Interviewer: This site asks a binder to satisfy charges of both signs while covering hydrophobic side chains on helices and strands. The target is a bacterial stress-response A/B barrel domain-containing protein, and the starting design is a helical minibinder of 75 residues.

Target: MIRHIVMVKLPQEIRAEAVEAIEAGMAPLPGKLSEIKYMDVGANISSSPKAHDLAIVLDFEDEAGLGVFAADPDHKEVVSYIRSRAESISIVDYVL

Starting design: SLEEVLAESRALAAEIEEKAENGEASEEDLKRLMDLGEYGDKVVETAEKMGESARELDEALSDLQIIYNRVKAAQ

Co-folded model of the target and the binder:
Amino acid sequence: MIRHIVMVKLPQEIRAEAVEAIEAGMAPLPGKLSEIKYMDVGANISSSPKAHDLAIVLDFEDEAGLGVFAADPDHKEVVSYIRSRAESISIVDYVL
Amino acid sequence: SLEEVLAESRALAAEIEEKAENGEASEEDLKRLMDLGEYGDKVVETAEKMGESARELDEALSDLQIIYNRVKAAQ
Repeated sequence: MIRHIVMVKLPQEIRAEAVEAIEAGMAPLPGKLSEIKYMDVGANISSSPKAHDLAIVLDFEDEAGLGVFAADPDHKEVVSYIRSRAESISIVDYVL
Repeated sequence: SLEEVLAESRALAAEIEEKAENGEASEEDLKRLMDLGEYGDKVVETAEKMGESARELDEALSDLQIIYNRVKAAQ
């Protein structure tokens, strides 16, 4: 099992709108992609200057499942939305 | 090749990020980021159609876009 974690930092002016849009774009993906074994999308509640604004947590059985997700057109549309607006994107993948 | 474009993308990102920290990034540098990003996106698409993983390159291209956004906003 592989856990894929993405943390996104966004400009303050668009933070609430962007978090909502990203949540909406991610929400239908588990229903379309059986490779997604777990998904959680959460908005930051910390006031820390180190905090990002949103985290996306996904579980896949293996690297092949992660690859199918990475190449999915609906997921790529969410990625395009994020990368055109984000100040930072950080990623970690690890074995459960 | 995926490996060559990945190396170019990472090298350009490092160069422009350093220039941006010094206030030296230019409109020419923005064009370089955009051009490599467009080319890289085509390489990702081609590789995926051929059944090859392009995940590392796609991630590096996201980094190029983020640097572009920062430099553009500073102008």

Designer: Every structure and binding outcome here is a computational prediction, with nothing measured.

Interviewer: The first swap is D41E, in binder helix 2, where Asp41 forms a salt bridge with target Arg83. Would it be expected to raise or lower binding?

Designer: Lower it, most likely. The variant has no reliable pose, so its contacts are unknown. Glutamate keeps the charge, which suggests that its extra methylene fits poorly here.

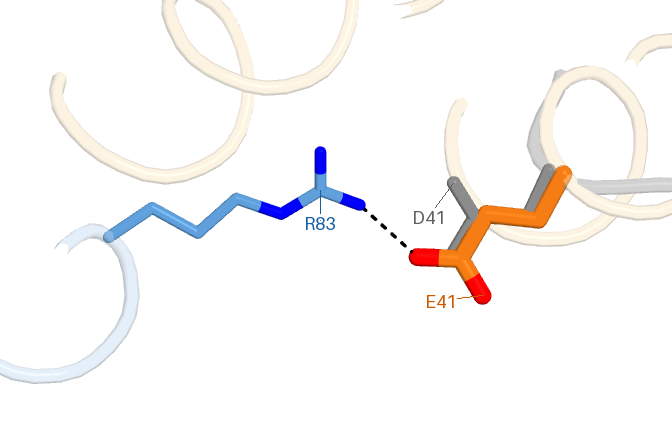
D41E beside target Arg83, with the old side chain gray, the new one orange and target residues blue. The close-ups each come from a single predicted structure, whose polar contacts are dashed; a bond that most other predictions lack is treated as absent in the text.

Interviewer: Also in helix 2, Val44 grazes target Lys76, while Glu48 pairs with that lysine and rests on target Ala71. Could V44I/E48D boost predicted affinity?

Designer: No, it likely reduces it, and no dependable placement emerges. Aspartate may be too short to reach the lysine, but the bulkier isoleucine could share the blame.

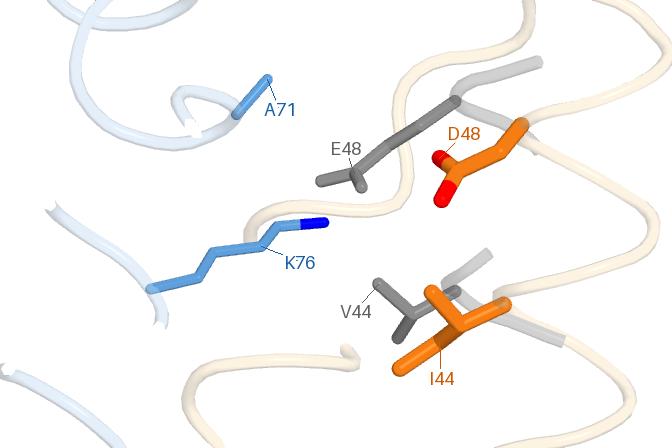
V44I/E48D with target Ala71 and Lys76.

Interviewer: In binder helix 3, Ile66 lies against the target strand at Glu87, Ser88 and Ile89. What's the predicted outcome of I66V?

Designer: An improvement, so this becomes the working design. Val66 touches target Ala86, Glu87 and Ile89, and binder Arg70 now leans on Glu87. Losing one carbon while staying branched and hydrophobic may let the helix sit more comfortably against the strand.

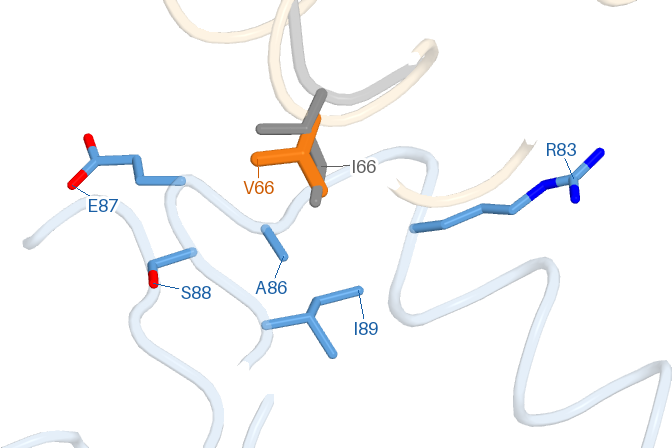
I66V with target Arg83, Ala86, Glu87, Ser88 and Ile89.

Interviewer: In the same helix, Arg55 bridges to target Glu63 and Asp93 and lies across target Leu66 and Ala70. Binder Gln65 touches target Arg83 and Ser84. Should we expect R55S/Q65M to raise or lower binding?

Designer: Lower it sharply, most likely, and the binding mode becomes uncertain. Serine has neither the reach nor the charge for those two salt bridges, a plausible cause, though methionine's effect can't be separated.

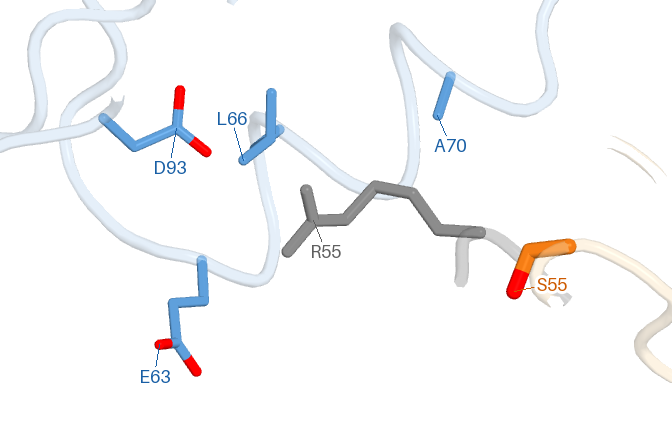
R55S with target Glu63, Leu66, Ala70 and Asp93.

Interviewer: Binder Ser62, midway along helix 3, sits against target Arg83. Could S62D strengthen the modelled binding?

Designer: No, it likely weakens it. Asp62 does form a salt bridge with Arg83 and also touches target Ile89, but binder Asp58 loses its bridge to target Lys76. Two carboxylates a turn apart may repel, offsetting the new pairing.

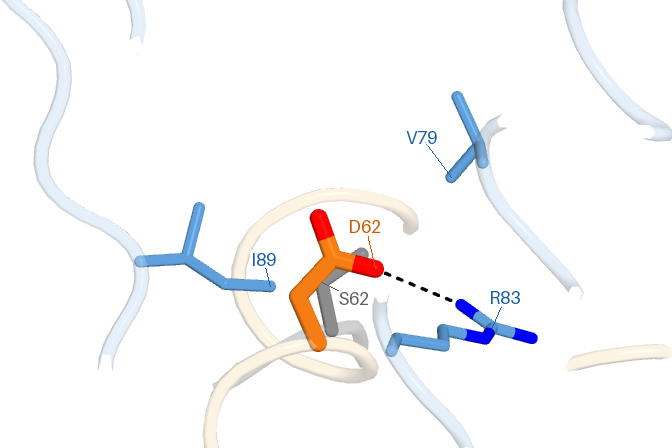
S62D with target Val79, Arg83 and Ile89.

Interviewer: Further along, binder Asn69 hydrogen-bonds to the target backbone at Arg83 and Ala86. What's the computed outcome of N69Y?

Designer: A large reduction, with no trustworthy pose. A short amide suits bonding to nearby backbone, and tyrosine's ring probably can't fit the same space.

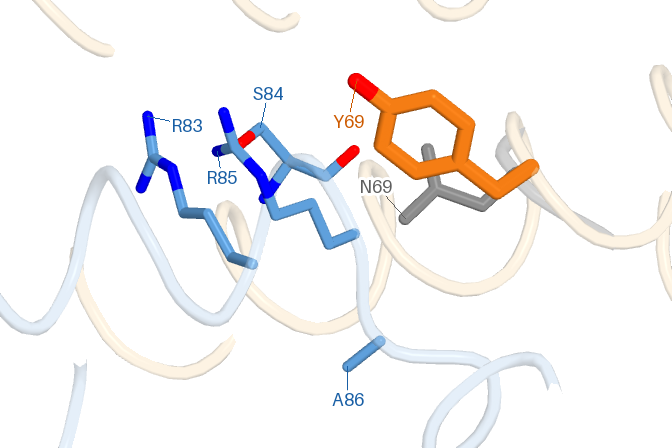
N69Y laid onto the earlier design's pose, with target Arg83, Ser84, Arg85 and Ala86.

Interviewer: R55Y/R70H replaces binder Arg55, the partner of target Glu63 and Asp93, and binder Arg70, which touches target Glu87 and bonds to its backbone. Would predicted binding rise or fall?

Designer: Fall, most likely. Tyr55 touches target Leu66 and hydrogen-bonds to Asp93, but both salt bridges go. His70 makes no consistent contact, and binder Val66 loses touch with Glu87. Both positions give up interactions, so either could be responsible.

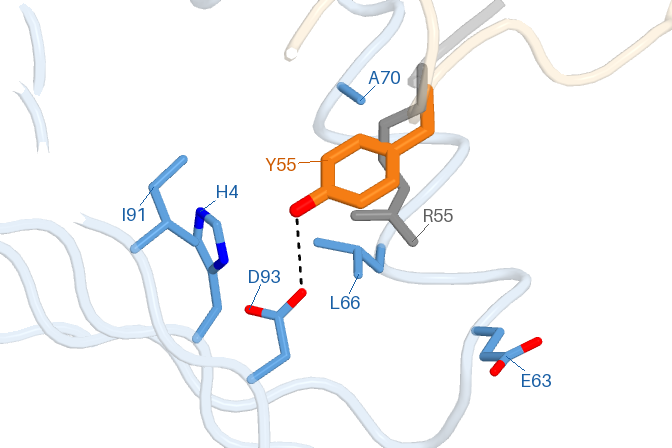
R55Y with target His4, Glu63, Leu66, Ala70, Ile91 and Asp93.

Interviewer: E48R/R55L changes binder Glu48, paired with target Lys76, and binder Arg55, paired with the two target acids. Could it boost predicted affinity?

Designer: No, it likely cuts it severely, and the binder can't be placed with confidence. Arg48 would put a positive charge near a lysine, while Leu55 can't pair with acids. Either mismatch could contribute.

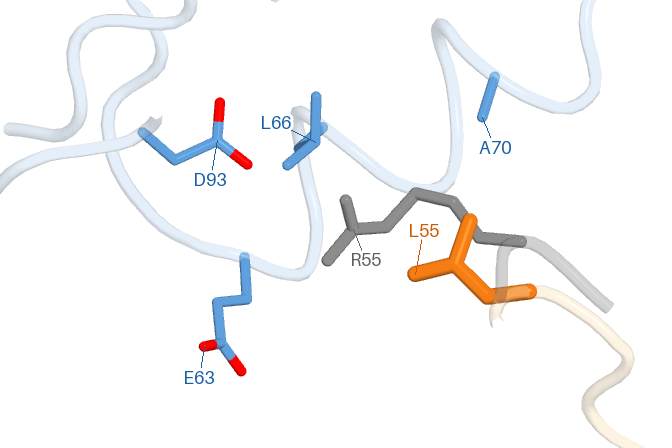
R55L with target Glu63, Leu66, Ala70 and Asp93.

Interviewer: Binder Gln65 rests against target Arg83 and Ser84. What's the predicted outcome of Q65F?

Designer: An improvement, and it joins I66V in the working design. Phe65 lies against Arg83, and binder Asn69 gains contact with target Arg85. An aromatic ring offers a broad surface to arginine's chain and flat charged group, which may explain the gain.

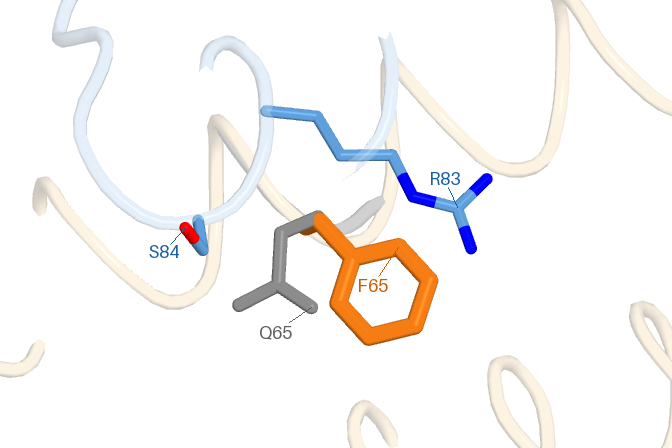
Q65F with target Arg83 and Ser84.

Interviewer: In helix 3, Asp58 bridges to target Lys76 and Arg83, and Val66 touches target Glu87 and Ile89. Would D58Q/V66I be expected to raise or lower binding?

Designer: Lower it, most likely. Gln58 bonds instead to the backbone of target Ala70, and Ile66 touches target Ala86 and Ile89. Binder Ser62, Asn69 and Arg70 lose their packing against target Arg83, Arg85 and Glu87, respectively. That fits the earlier preference for valine, though glutamine may also disturb the helix's seating.

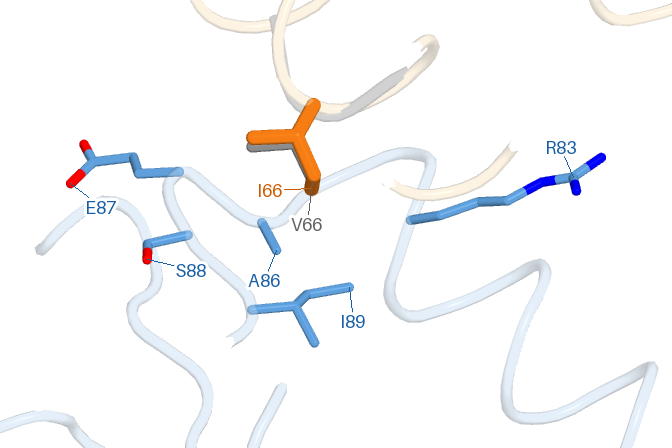
V66I with target Arg83, Ala86, Glu87, Ser88 and Ile89.

Interviewer: D58S/L61G replaces that same salt-bridging Asp58, along with binder Leu61, which only brushes target Arg83. Could it boost modelled binding?

Designer: Yes, it likely does, and both swaps enter the working design. Ser58 gives up the salt bridges but makes a backbone hydrogen bond with Arg83. Gly61 still hardly meets that arginine, while binder Ser62 gains a hydrogen bond to it. Smaller side chains may give Arg83 room to settle against the helix, but neither swap can be credited alone.

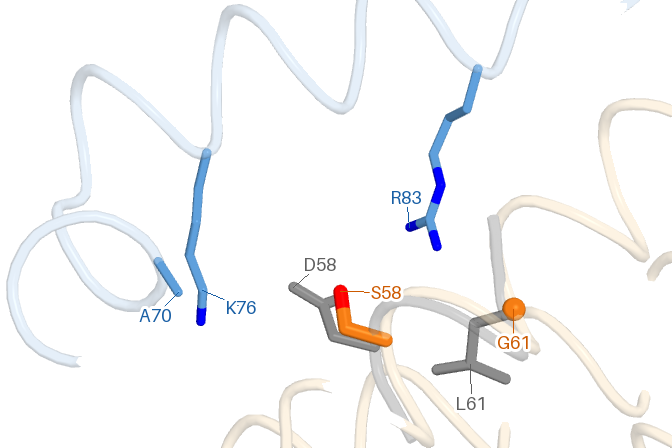
D58S/L61G with target Ala70, Lys76 and Arg83.

Interviewer: Ala20, in binder helix 1, has no lasting target contact, whereas binder Glu48 touches target Ala71 and pairs with Lys76. What's the computed outcome of A20L/E48Q?

Designer: A large reduction. The binder shifts, leaving Gln48 skimming target Ser84 and Arg85, and Leu20 still without a steady partner. Binder Ser62 and Arg70 lose their hydrogen bonds to the target, and Asn69 its contact with Arg85. Neutralizing Glu48 may release an anchor, though leucine could also affect the binder's own fold.

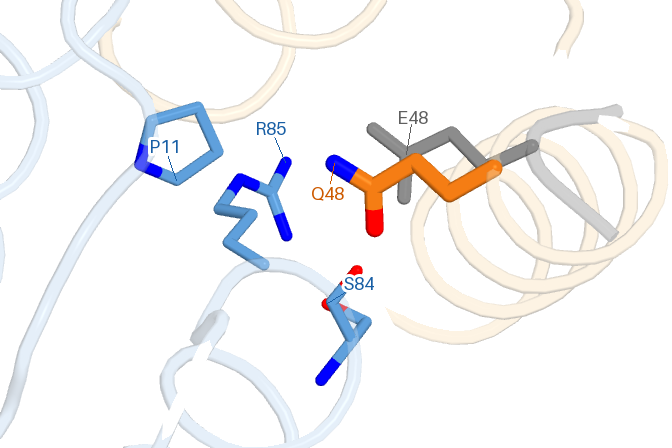
E48Q with the old binder laid onto the new pose, near target Pro11, Ser84 and Arg85.

Interviewer: In helix 3, Glu59 lies on target Ile91, and Phe65 on target Arg83. Would E59F/F65Q raise or lower predicted binding?

Designer: Lower it greatly, most likely, with no clear pose. F65Q undoes an earlier gain, but designs with Gln65 can hold a pose, so crowding by Phe59 may contribute too.

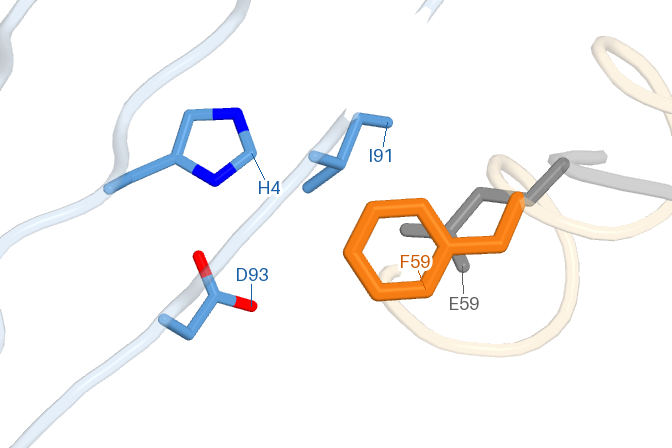
E59F with target His4, Ile91 and Asp93.

Interviewer: Binder Arg55 still pairs with target Glu63 and Asp93, while binder Asn69 bonds to the target backbone and touches Arg85. Could R55V/N69H boost predicted affinity?

Designer: No, it likely reduces it steeply, and the complex has no reliable arrangement. Valine can't make the salt bridges, and histidine's ring may not reproduce the amide's bonding geometry. Their separate costs are unknown.

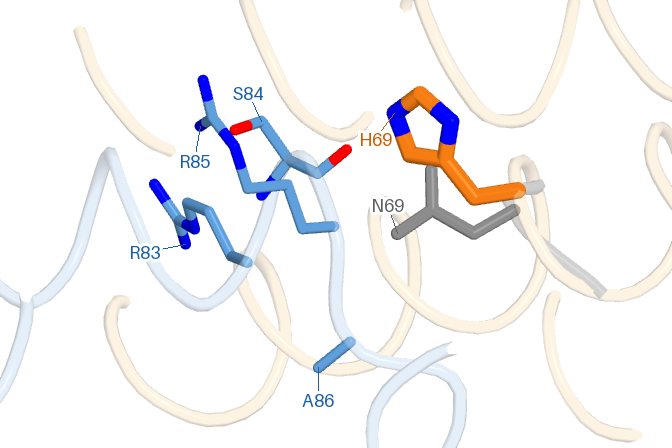
N69H laid onto the earlier design's pose, with target Arg83, Ser84, Arg85 and Ala86.

Interviewer: Binder Asp41 pairs with the side chain of target Arg83, and binder Asn69 bonds to the backbone there and at Ala86. What's the expected outcome of D41R/N69D?

Designer: A large reduction, without a credible pose to inspect. Arg41 would probably repel Arg83, and aspartate lacks asparagine's ability to donate hydrogen bonds to backbone carbonyls. Either could account for the drop.

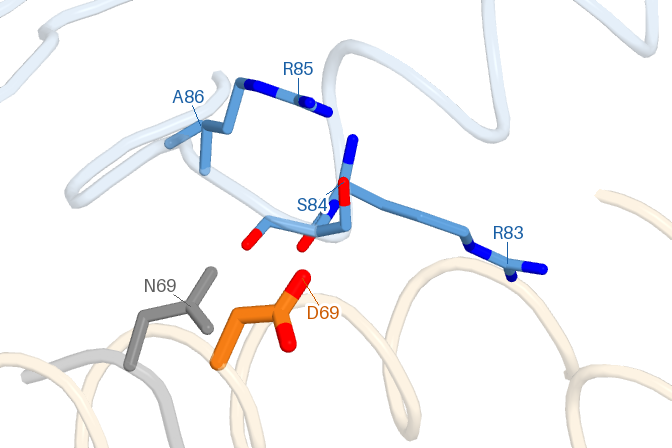
N69D laid onto the earlier design's pose, with target Arg83, Ser84, Arg85 and Ala86.

Interviewer: Binder Glu59 contacts target Ile91, and binder Val66 meets target Ala86, Glu87 and Ile89. Would E59A/V66M be expected to raise or lower binding?

Designer: Lower it a great deal, most likely, and the placement is uncertain. Alanine may leave Ile91 uncovered, while methionine may be too long for a spot where valine outperforms isoleucine.

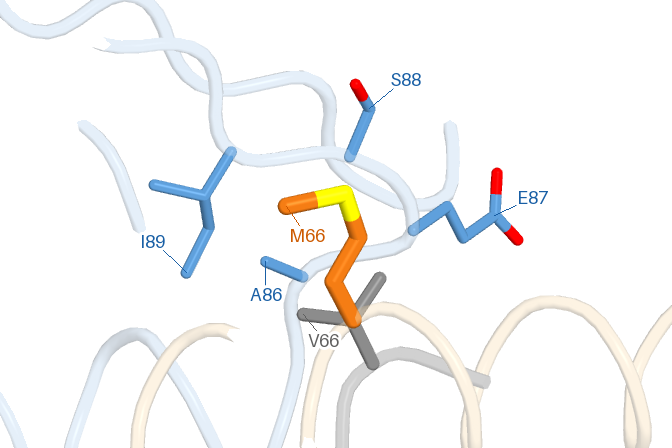
V66M with target Ala86, Glu87, Ser88 and Ile89.

Interviewer: Which design comes out best overall?

Designer: The one carrying D58S/L61G/Q65F/I66V. It is predicted to bind far better than the start, and its interface is modelled with confidence.

Its sequence is: SLEEVLAESRALAAEIEEKAENGEASEEDLKRLMDLGEYGDKVVETAEKMGESARELSEAGSDLFVIYNRVKAAQ

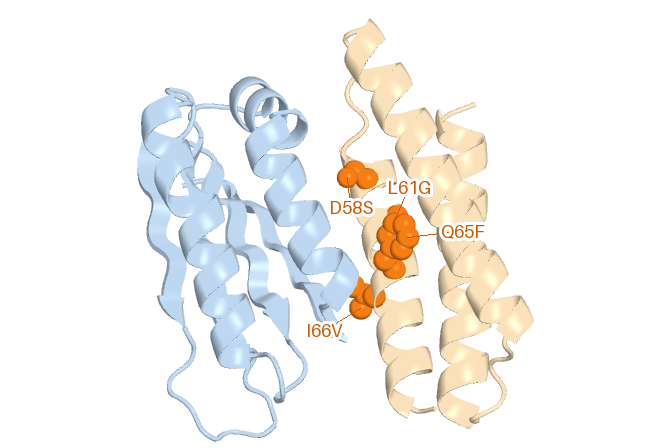
The whole final complex, with the target pale blue, the binder pale orange and side chains that differ from the start as orange spheres.

Interviewer: So what does this target want from a binder?

Designer: The predictions favor surrounding target Arg83 with varied partners: a short acid at binder position 41, serines at 58 and 62, and an aromatic ring at 65. Ser58 is supported only in company with Gly61.

They also favor matched charges elsewhere, with binder Glu48 facing target Lys76 and binder Arg55 reaching target Glu63 and Asp93. Every variant replacing either fares worse, though each carries a second swap. Along the target's loop and strand, they favor a compact valine at binder position 66, Glu59 against target Ile91, and binder Asn69 and Arg70 bonding to backbone.

They disfavor a ring or an acid at 69, longer side chains at 41 and 66, and reversed charges in helix 2. Nor do they reward salt bridges for their own sake: the variant with Asp62 gains one and fares worse, while the best design gives up those of Asp58.